Substitutions in a minibinder against the Aliivibrio DNA polymerase III beta subunit

The target was a protein from Aliivibrio annotated as DNA polymerase III subunit beta, possibly only one domain of it.

Target sequence: MKKALFASVIMMALSSCQMTSLPQVDWQQDNKIEIMNTHIQLNSAVWIDQMPTIGTEEDESKLNVALTLTSKQVIAPELAIEKVVIRQGDDSWVLTDDEFEVRVHDNHTWEIAGQSFHNITADKLIDIAVQANDEWIIESDVQIDTVY

The binder was a 70-residue minibinder that began as: NEILKKFNSPYYEYEELGSRVLPDGSTIFVAYRRDNIYPLDPDRSELYLEVVRIDPDGENPLKLGEVFLR

Here is the predicted structure of the unmutated complex.
């Protein structure tokens, strides 16, 4: 039940346990799904700052995501955004709930803003997965915008 | 001077505070950079003070330093 997150707690408690695993993402899912009788669509804005900085190698790239959940219906306030997972090729990683912020813009639009310092290839596409109420919403082949 | 504005985007907005052309023709800019981390809510933007050097042709920007303001 809700205690299924014990694997994460055990990892924090023992640090050497390292039992954290990637969630089982349903990558075949669409960016338009029905949750709690509500049709929700995911759209992703993703960007990275590529201005070179004196004295640094570009080892610490910050990937920014602004994900929008929209619906023609009222999105129930009980909707819980649980995870954001990003995939590039064979690599995937998780933004946990302390690495993103959910903002309810209005009853039909929620925004999820997050940041990741995971190594990525900026000129290749990524896939975005959002878990809400145990359901997956996927946007595939998202282009990373480069800014300076 | 409009050189920095060509780097504006939906995510980054620059406001030049001052600049100086160096003897080699490059320009050093001191500017605010506004990061729109919530594109639908510009009031939630982050603000930085940046120092950037740009080549005479307006190419090859190099960040020399930055300070987070809010």
């Amino acid at each position: 039940m809700k205690k299924a997150l014990f694997a994460s707690v055990i990892m924090m408690a023992l640090s050497s346990c390292q039992m954290t695993s990637l969630p089982q993402v349903d990558w075949q899912q669409d960016n338009k799904i029905e949750i709690m009788n509500t049709h929700i669509q995911l759209n992703s804005a993703v960007w990275i700052d590529q201005m070179p900085t004196i004295g640094t190698e570009e080892d610490e790239s910050k990937l920014n995501v602004a994900l929008t959940l929209t619906s023609k219906q009222v999105i129930a306030p009980e909707l819980a955004i649980e995870k954001v997972v990003i995939r590039q090729g064979d690599d995937s990683w998780v933004l946990t709930d302390d690495e993103f912020e959910v903002r309810v813009h209005d009853n039909h639009t929620w925004e999820i803003a997050g940041q990741s310092f995971h190594n990525i290839t900026a000129d290749k596409l990524i896939d975005i997965a959002v878990q809400a109420n145990d359901e997956w919403i996927i946007e595939s082949d998202v282009q990373i915008d480069t800014v300076y | 001077n409009e050189i920095l504005k060509k780097f504006n985007s939906p995510y980054y907005e620059y406001e030049e505070l001052g600049s100086r052309v160096l003897p080699d023709g490059s320009t050093i800019f001191v500017a605010y950079r506004r990061d729109n981390i919530y594109p639908l809510d510009p009031d939630r933007s982050e603000l930085y003070l940046e120092v950037v050097r740009i080549d005479p042709d307006g190419e090859n920007p190099l960040k020399l330093g930055e300070v987070f303001l809010r």

The site combined a face of beta strands with neighboring loops. The target's strands presented Trp47, Ala66 and Val147 among the charged Asp49, Glu101, Arg103, Glu111 and Asp145, while its loops supplied Met51 through Ile54 and the terminal Tyr148. Nothing here was measured, and every structure and outcome is a prediction. Each design was made from, and compared with, the best one up to that point, called the incumbent.

Design 1. Y38F was a predicted gain. In a binder loop, Tyr38 had rested against target Arg103, Glu111 and Ala113. Phenylalanine kept those contacts and reached Glu101 too, while the backbone of binder Leu40 gained a hydrogen bond to target Glu111. Charged side chains have nonpolar stems on which a ring can lie, and the hydroxyl was apparently unnecessary there. This design became the incumbent.

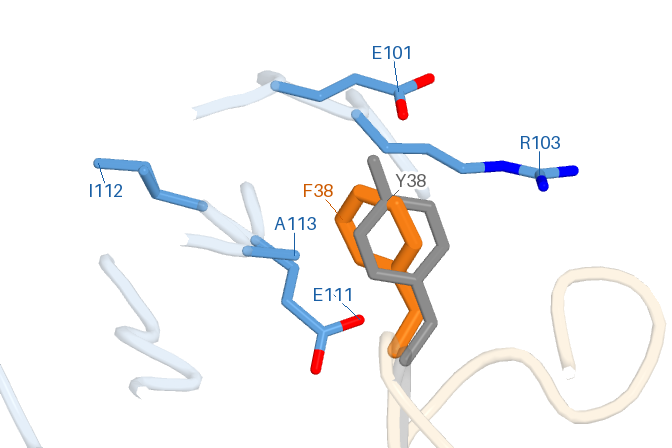
Y38F beside target Glu101, Arg103, Glu111 and Ala113, with the old side chain gray, the new one orange and target residues blue. Only one of the repeated predictions is pictured each time, with dashes for its possible hydrogen bonds; some don't hold up in repeat predictions, and the text doesn't count them.

Design 2. F38L/D43L was computed to be unfavorable. Binder Leu38 touched target His105 and Glu111, giving up the ring's other partners. Binder Ile37 met target Trp47 and Ala66, but Pro39 left Ala66 and the Leu40 backbone bond disappeared. Loop position 43 had no lasting target contact with either side chain. Loss of the ring may have reseated the loop, though D43L could also have contributed.

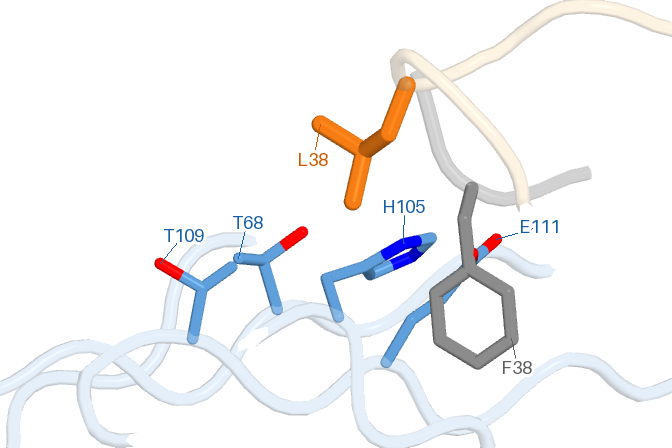
F38L with target Thr68, His105, Thr109 and Glu111, the old binder superimposed on the new pose.

Design 3. P39L/S45A brought a large predicted gain. Binder Pro39 had packed only against target Ala66, whereas leucine also reached Trp47 and made a backbone hydrogen bond to Glu111. Proline lacks an amide hydrogen, so replacing it can supply a backbone donor as well as a longer nonpolar side chain. Binder loop position 45 stayed clear of the target as serine and as alanine. The contacts pointed to Leu39, but the two substitutions were never separated. Both were carried forward.

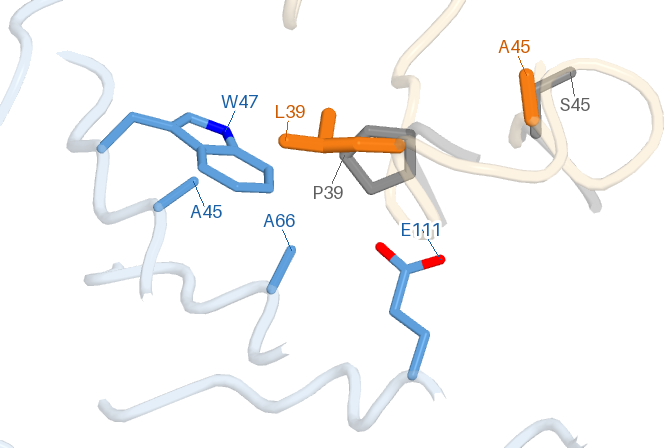
P39L/S45A with target Ala45, Trp47, Ala66 and Glu111.

Design 4. Y11H/F38L was disfavored by the calculation. In its binder loop, His11 preserved the tyrosine's contacts with target Trp47 and Val147 and its hydrogen bond to Asp145, and added target Ala45. Leu38, however, barely grazed the target, and neighboring Leu39 came away from Trp47 and Ala66. As in design 2, the ring at 38 seemed to help seat the loop, although leucine was again not tested alone.

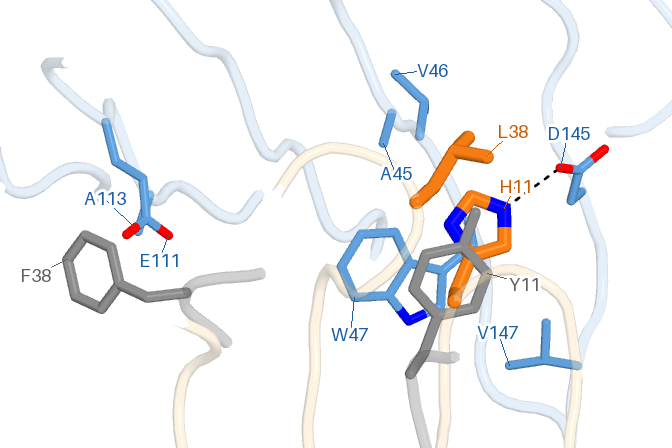
Y11H/F38L among target Ala45, Trp47, Glu111, Ala113, Asp145 and Val147.

Design 5. S9N gave a poorer predicted binder. Binder Ser9, in a loop, had only brushed target Val147, and asparagine packed against it. Nearby, binder Tyr12 switched its hydrogen bond from target Asp49 to Trp47 and left Tyr148, while binder Tyr14 lost its bond to the Tyr148 backbone. The added contact may have cost more in disturbed neighbors than it returned.

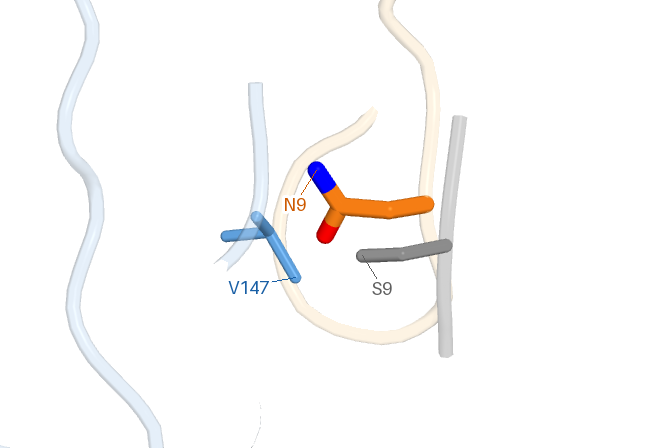
S9N next to target Val147.

Design 6. L39F/L62I produced a large predicted loss. Binder Phe39 abandoned target Trp47 and Ala66 for Thr68 and Thr109, and the backbone bonds from positions 39 and 40 to target Glu111 both vanished. Binder Phe38 also lost target Glu101 and Ala113. In the binder's fourth strand, Ile62 kept the leucine's contacts with target Pro52, Thr53 and Ile54. A poorly fitting ring at 39 was the likelier cause, though it was not isolated.

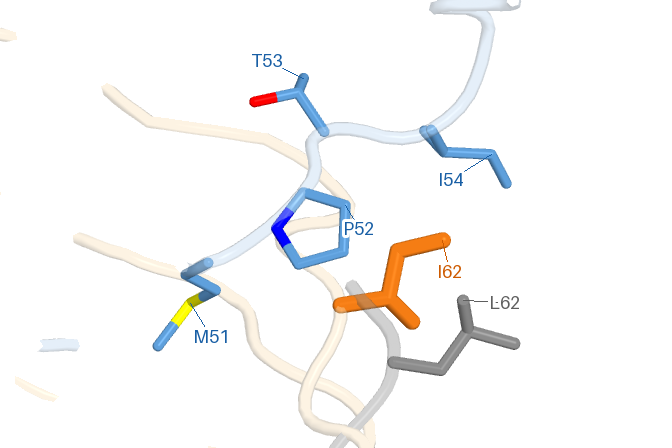
L62I against target Met51, Pro52, Thr53 and Ile54.

Design 7. N36F/E50I was favored by the calculation. Binder loop position 36 scarcely touched target Trp47 before or after, and position 50, in the third strand, made no persistent target contact. Elsewhere, binder Phe38 added target Val102, and Tyr12 packed against target Trp47, hydrogen bonding to it instead of Asp49. That switch had also accompanied the loss in design 5, so the contacts offered no clear explanation. The pair joined Phe38, Leu39 and Ala45 in the new incumbent.

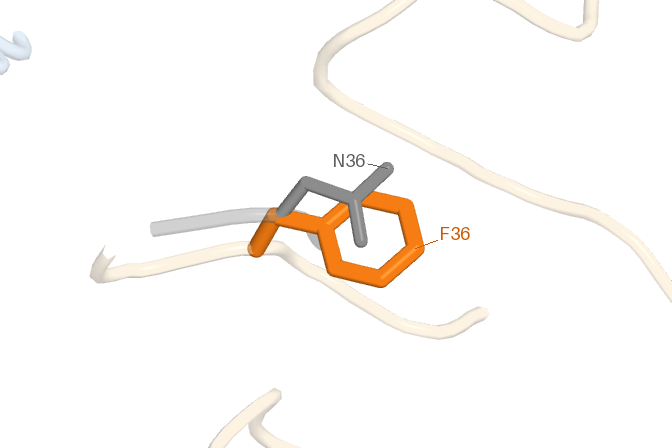
N36F, with no target residue near enough to be drawn.

Design 8. K63H was a predicted loss. Lys63, in the binder's fourth strand, had packed against target Met51 and Thr53 and formed backbone hydrogen bonds with Pro52 and Ile54. Histidine retained all of this, but the salt bridge from binder Arg33 to target Asp49 broke, as did the Tyr12 bond to target Trp47. Histidine is mostly neutral, so a positive charge near Asp49 may have mattered.

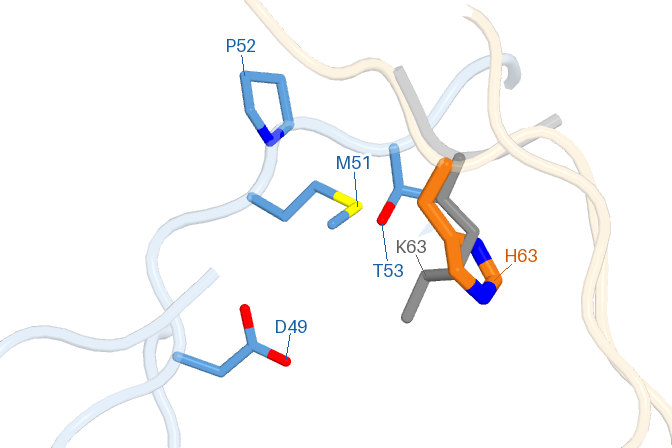
K63H with target Asp49, Met51, Pro52 and Thr53.

Design 9. F38A was computed to be unfavorable. The binder's ring had covered target Glu101, Val102, Arg103, Glu111 and Ala113, a patch that alanine hardly reached. A new backbone bond from binder Leu40 to target His105 did not compensate. Because this substitution came alone, it gave the cleanest evidence that the ring's packing counted.

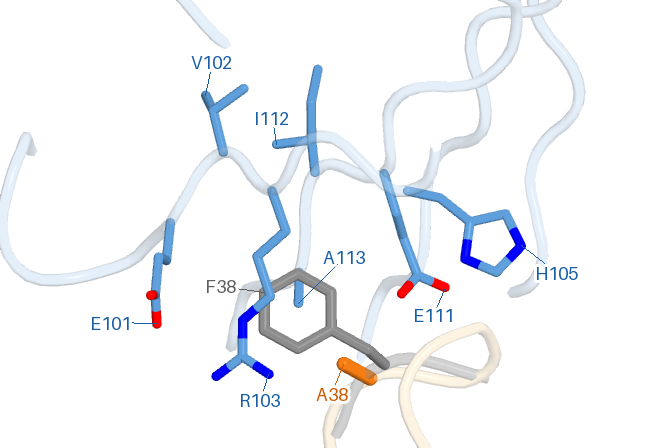
F38A over target Glu101, Val102, Arg103, Glu111 and Ala113.

Design 10. V52Y/L62Y was a poorer predicted binder. In the binder's third strand, Tyr52 touched target Met51 just as valine had. Tyr62 kept target Pro52 and Ile54 but lost Thr53. Binder Tyr12 withdrew from target Trp47 to bond with Asp49, and the Arg33 salt bridge was lost. The larger side chains found no new partners and may have shifted the binder.

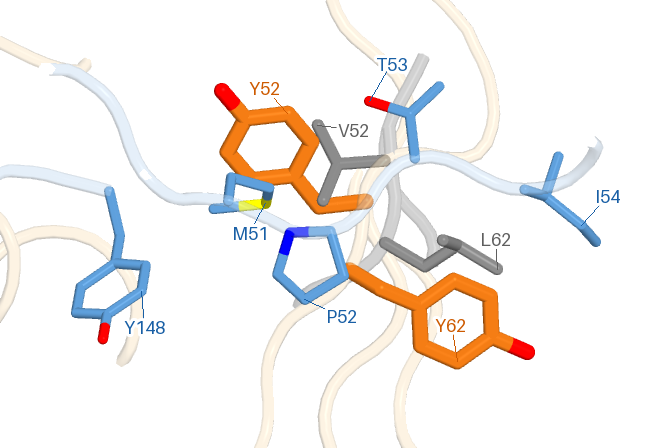
V52Y/L62Y with target Met51, Pro52, Thr53, Ile54 and Tyr148.

Design 11. Y11K/F36A was strongly disfavored by the calculation. Binder Lys11 still touched target Trp47 and Val147 and replaced the hydrogen bond to Asp145 with a salt bridge. Ala36, like phenylalanine, made only marginal contact with target Trp47, and binder Tyr12 moved off that residue. An exposed ion pair may be a poor trade for a ring on a nonpolar surface, but removing Phe36 could also have undone part of design 7's gain.

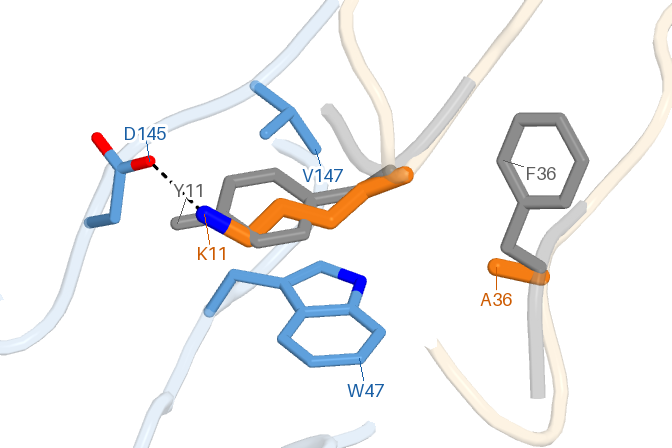
Y11K/F36A near target Trp47, Asp145 and Val147.

Design 12. Y14D/K63R left the prediction essentially unchanged. Tyr14, in the binder's first strand, had packed against target Met51 and bonded to the Tyr148 backbone, and aspartate did neither. Arg63 kept the lysine's contacts and added a salt bridge to target Asp49 and a hydrogen bond to Thr53, while binder Arg33 took up a bond to the Tyr148 backbone. Gains and losses may have canceled, or both may have been small. The incumbent stayed.

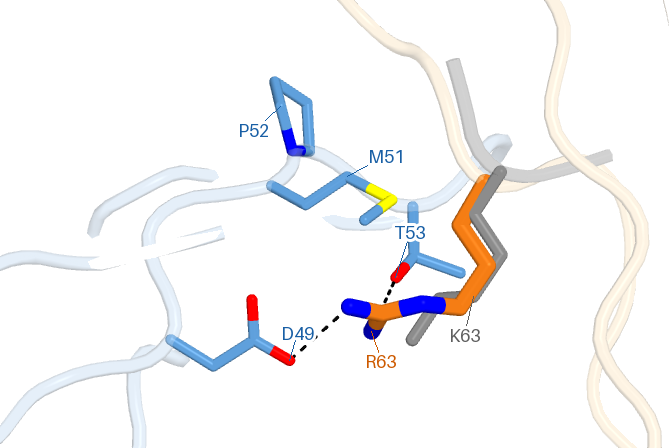
K63R with target Asp49, Met51, Pro52 and Thr53.

Design 13. L39F/R44L was a much poorer predicted binder. This time binder Phe39 held target Trp47, Ala66 and the backbone bond to Glu111, so the displacement seen in design 6 could not explain the result. In the same loop, Leu44 removed a like-charge pairing with target Arg103 but also the arginine's salt bridge to Glu101. Binder Asp41 came close to the similarly negative target Glu111. A worse charge balance was plausible, as was a cost from the bulk at 39.

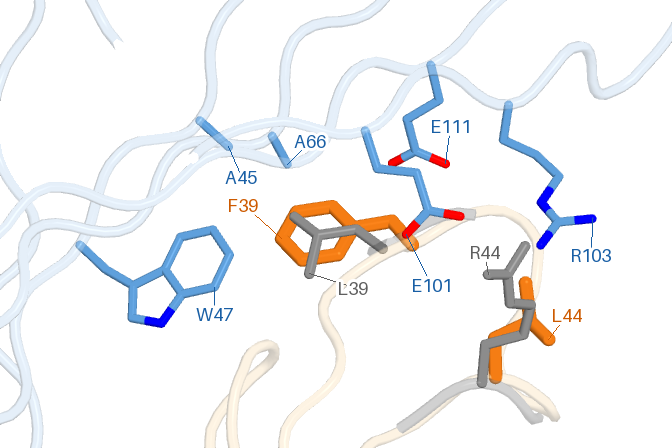
L39F/R44L among target Trp47, Ala66, Glu101, Arg103 and Glu111.

Design 14. Y11W/Y12W led to a large predicted loss. Binder Trp11 kept target Trp47, Val147 and the bond to Asp145. Trp12, in the first strand, added target Tyr148 but lacked the tyrosine's hydrogen bond to Trp47, and binder Leu39 lost its contact with Trp47 as well. The adjacent indoles may have crowded a surface that several binder residues shared.

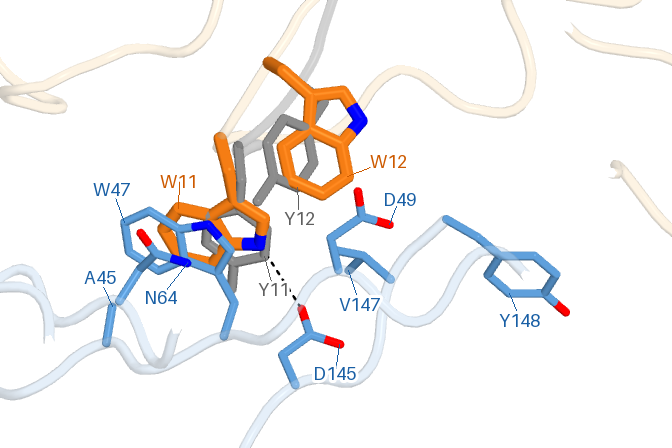
Y11W/Y12W with target Trp47, Asp49, Asp145, Val147 and Tyr148.

Design 15. K63M was disfavored by the calculation. Methionine reproduced the binder lysine's packing and backbone bonds along the target loop, yet the salt bridges from binder Arg33 to target Asp49 and from Arg44 to Glu101 were lost. Both largely uncharged replacements at 63 had now fared worse, while the arginine design had held level, suggesting that charge mattered beyond shape.

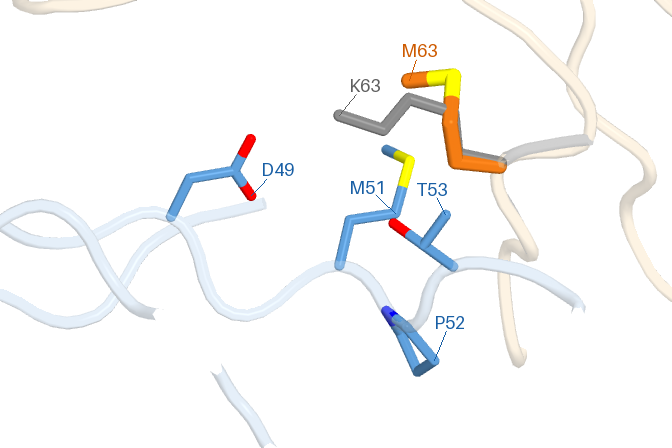
K63M with target Asp49, Met51, Pro52 and Thr53.

Design 16. Y14R/L39V was computed to be strongly unfavorable. Binder Arg14 kept the bond to the target Tyr148 backbone but left Met51. Val39 had the same partners as leucine, while the Tyr12 bond to target Trp47 and the Arg33 salt bridge disappeared. Since design 12 had tolerated losing Tyr14, the shorter valine or the new charge at 14 was suspect, but the contacts could not decide between them.

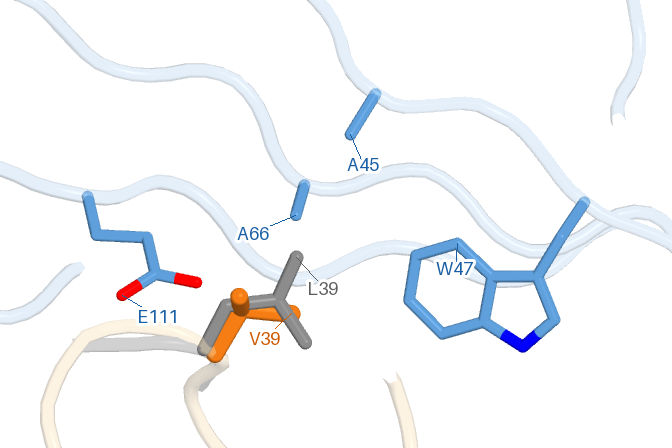
L39V with target Ala45, Trp47, Ala66 and Glu111.

The best overall was design 7, carrying N36F/Y38F/P39L/S45A/E50I. It was a far better predicted binder than the start, and its interface was modeled with confidence.

Final sequence: NEILKKFNSPYYEYEELGSRVLPDGSTIFVAYRRDFIFLLDPDRAELYLIVVRIDPDGENPLKLGEVFLR

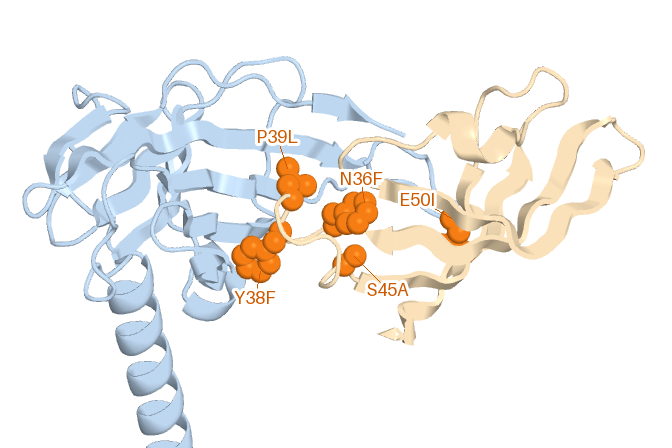
The whole final complex, with the target pale blue, the binder pale orange and the side chains that differ from the start as orange spheres.

The predictions favored a binder loop with phenylalanine at 38, lying across the target from Glu101 and Arg103 to Ala113, and leucine at 39 against target Trp47 and Ala66, with the backbone at 39 and 40 bonding to Glu111. Binder tyrosines at 11 and 12 covered target Trp47 and Val147, with Tyr11 bonding to Asp145. Binder positions 62 to 64 ran along target Met51 to Ile54, where a long, positive side chain was preferred at 63. Binder Arg33 and Arg44 paired with target Asp49 and Glu101. Phe36, Ala45 and Ile50 came with predicted gains despite little or no target contact.

The clearest things to avoid, each computed to be unfavorable on its own, were alanine at binder position 38, histidine or methionine at 63, and asparagine at 9. Designs that replaced Leu39, Tyr11, Tyr12, Arg44 or Leu62 were also disfavored, but those substitutions always came in pairs, so their individual costs remained uncertain.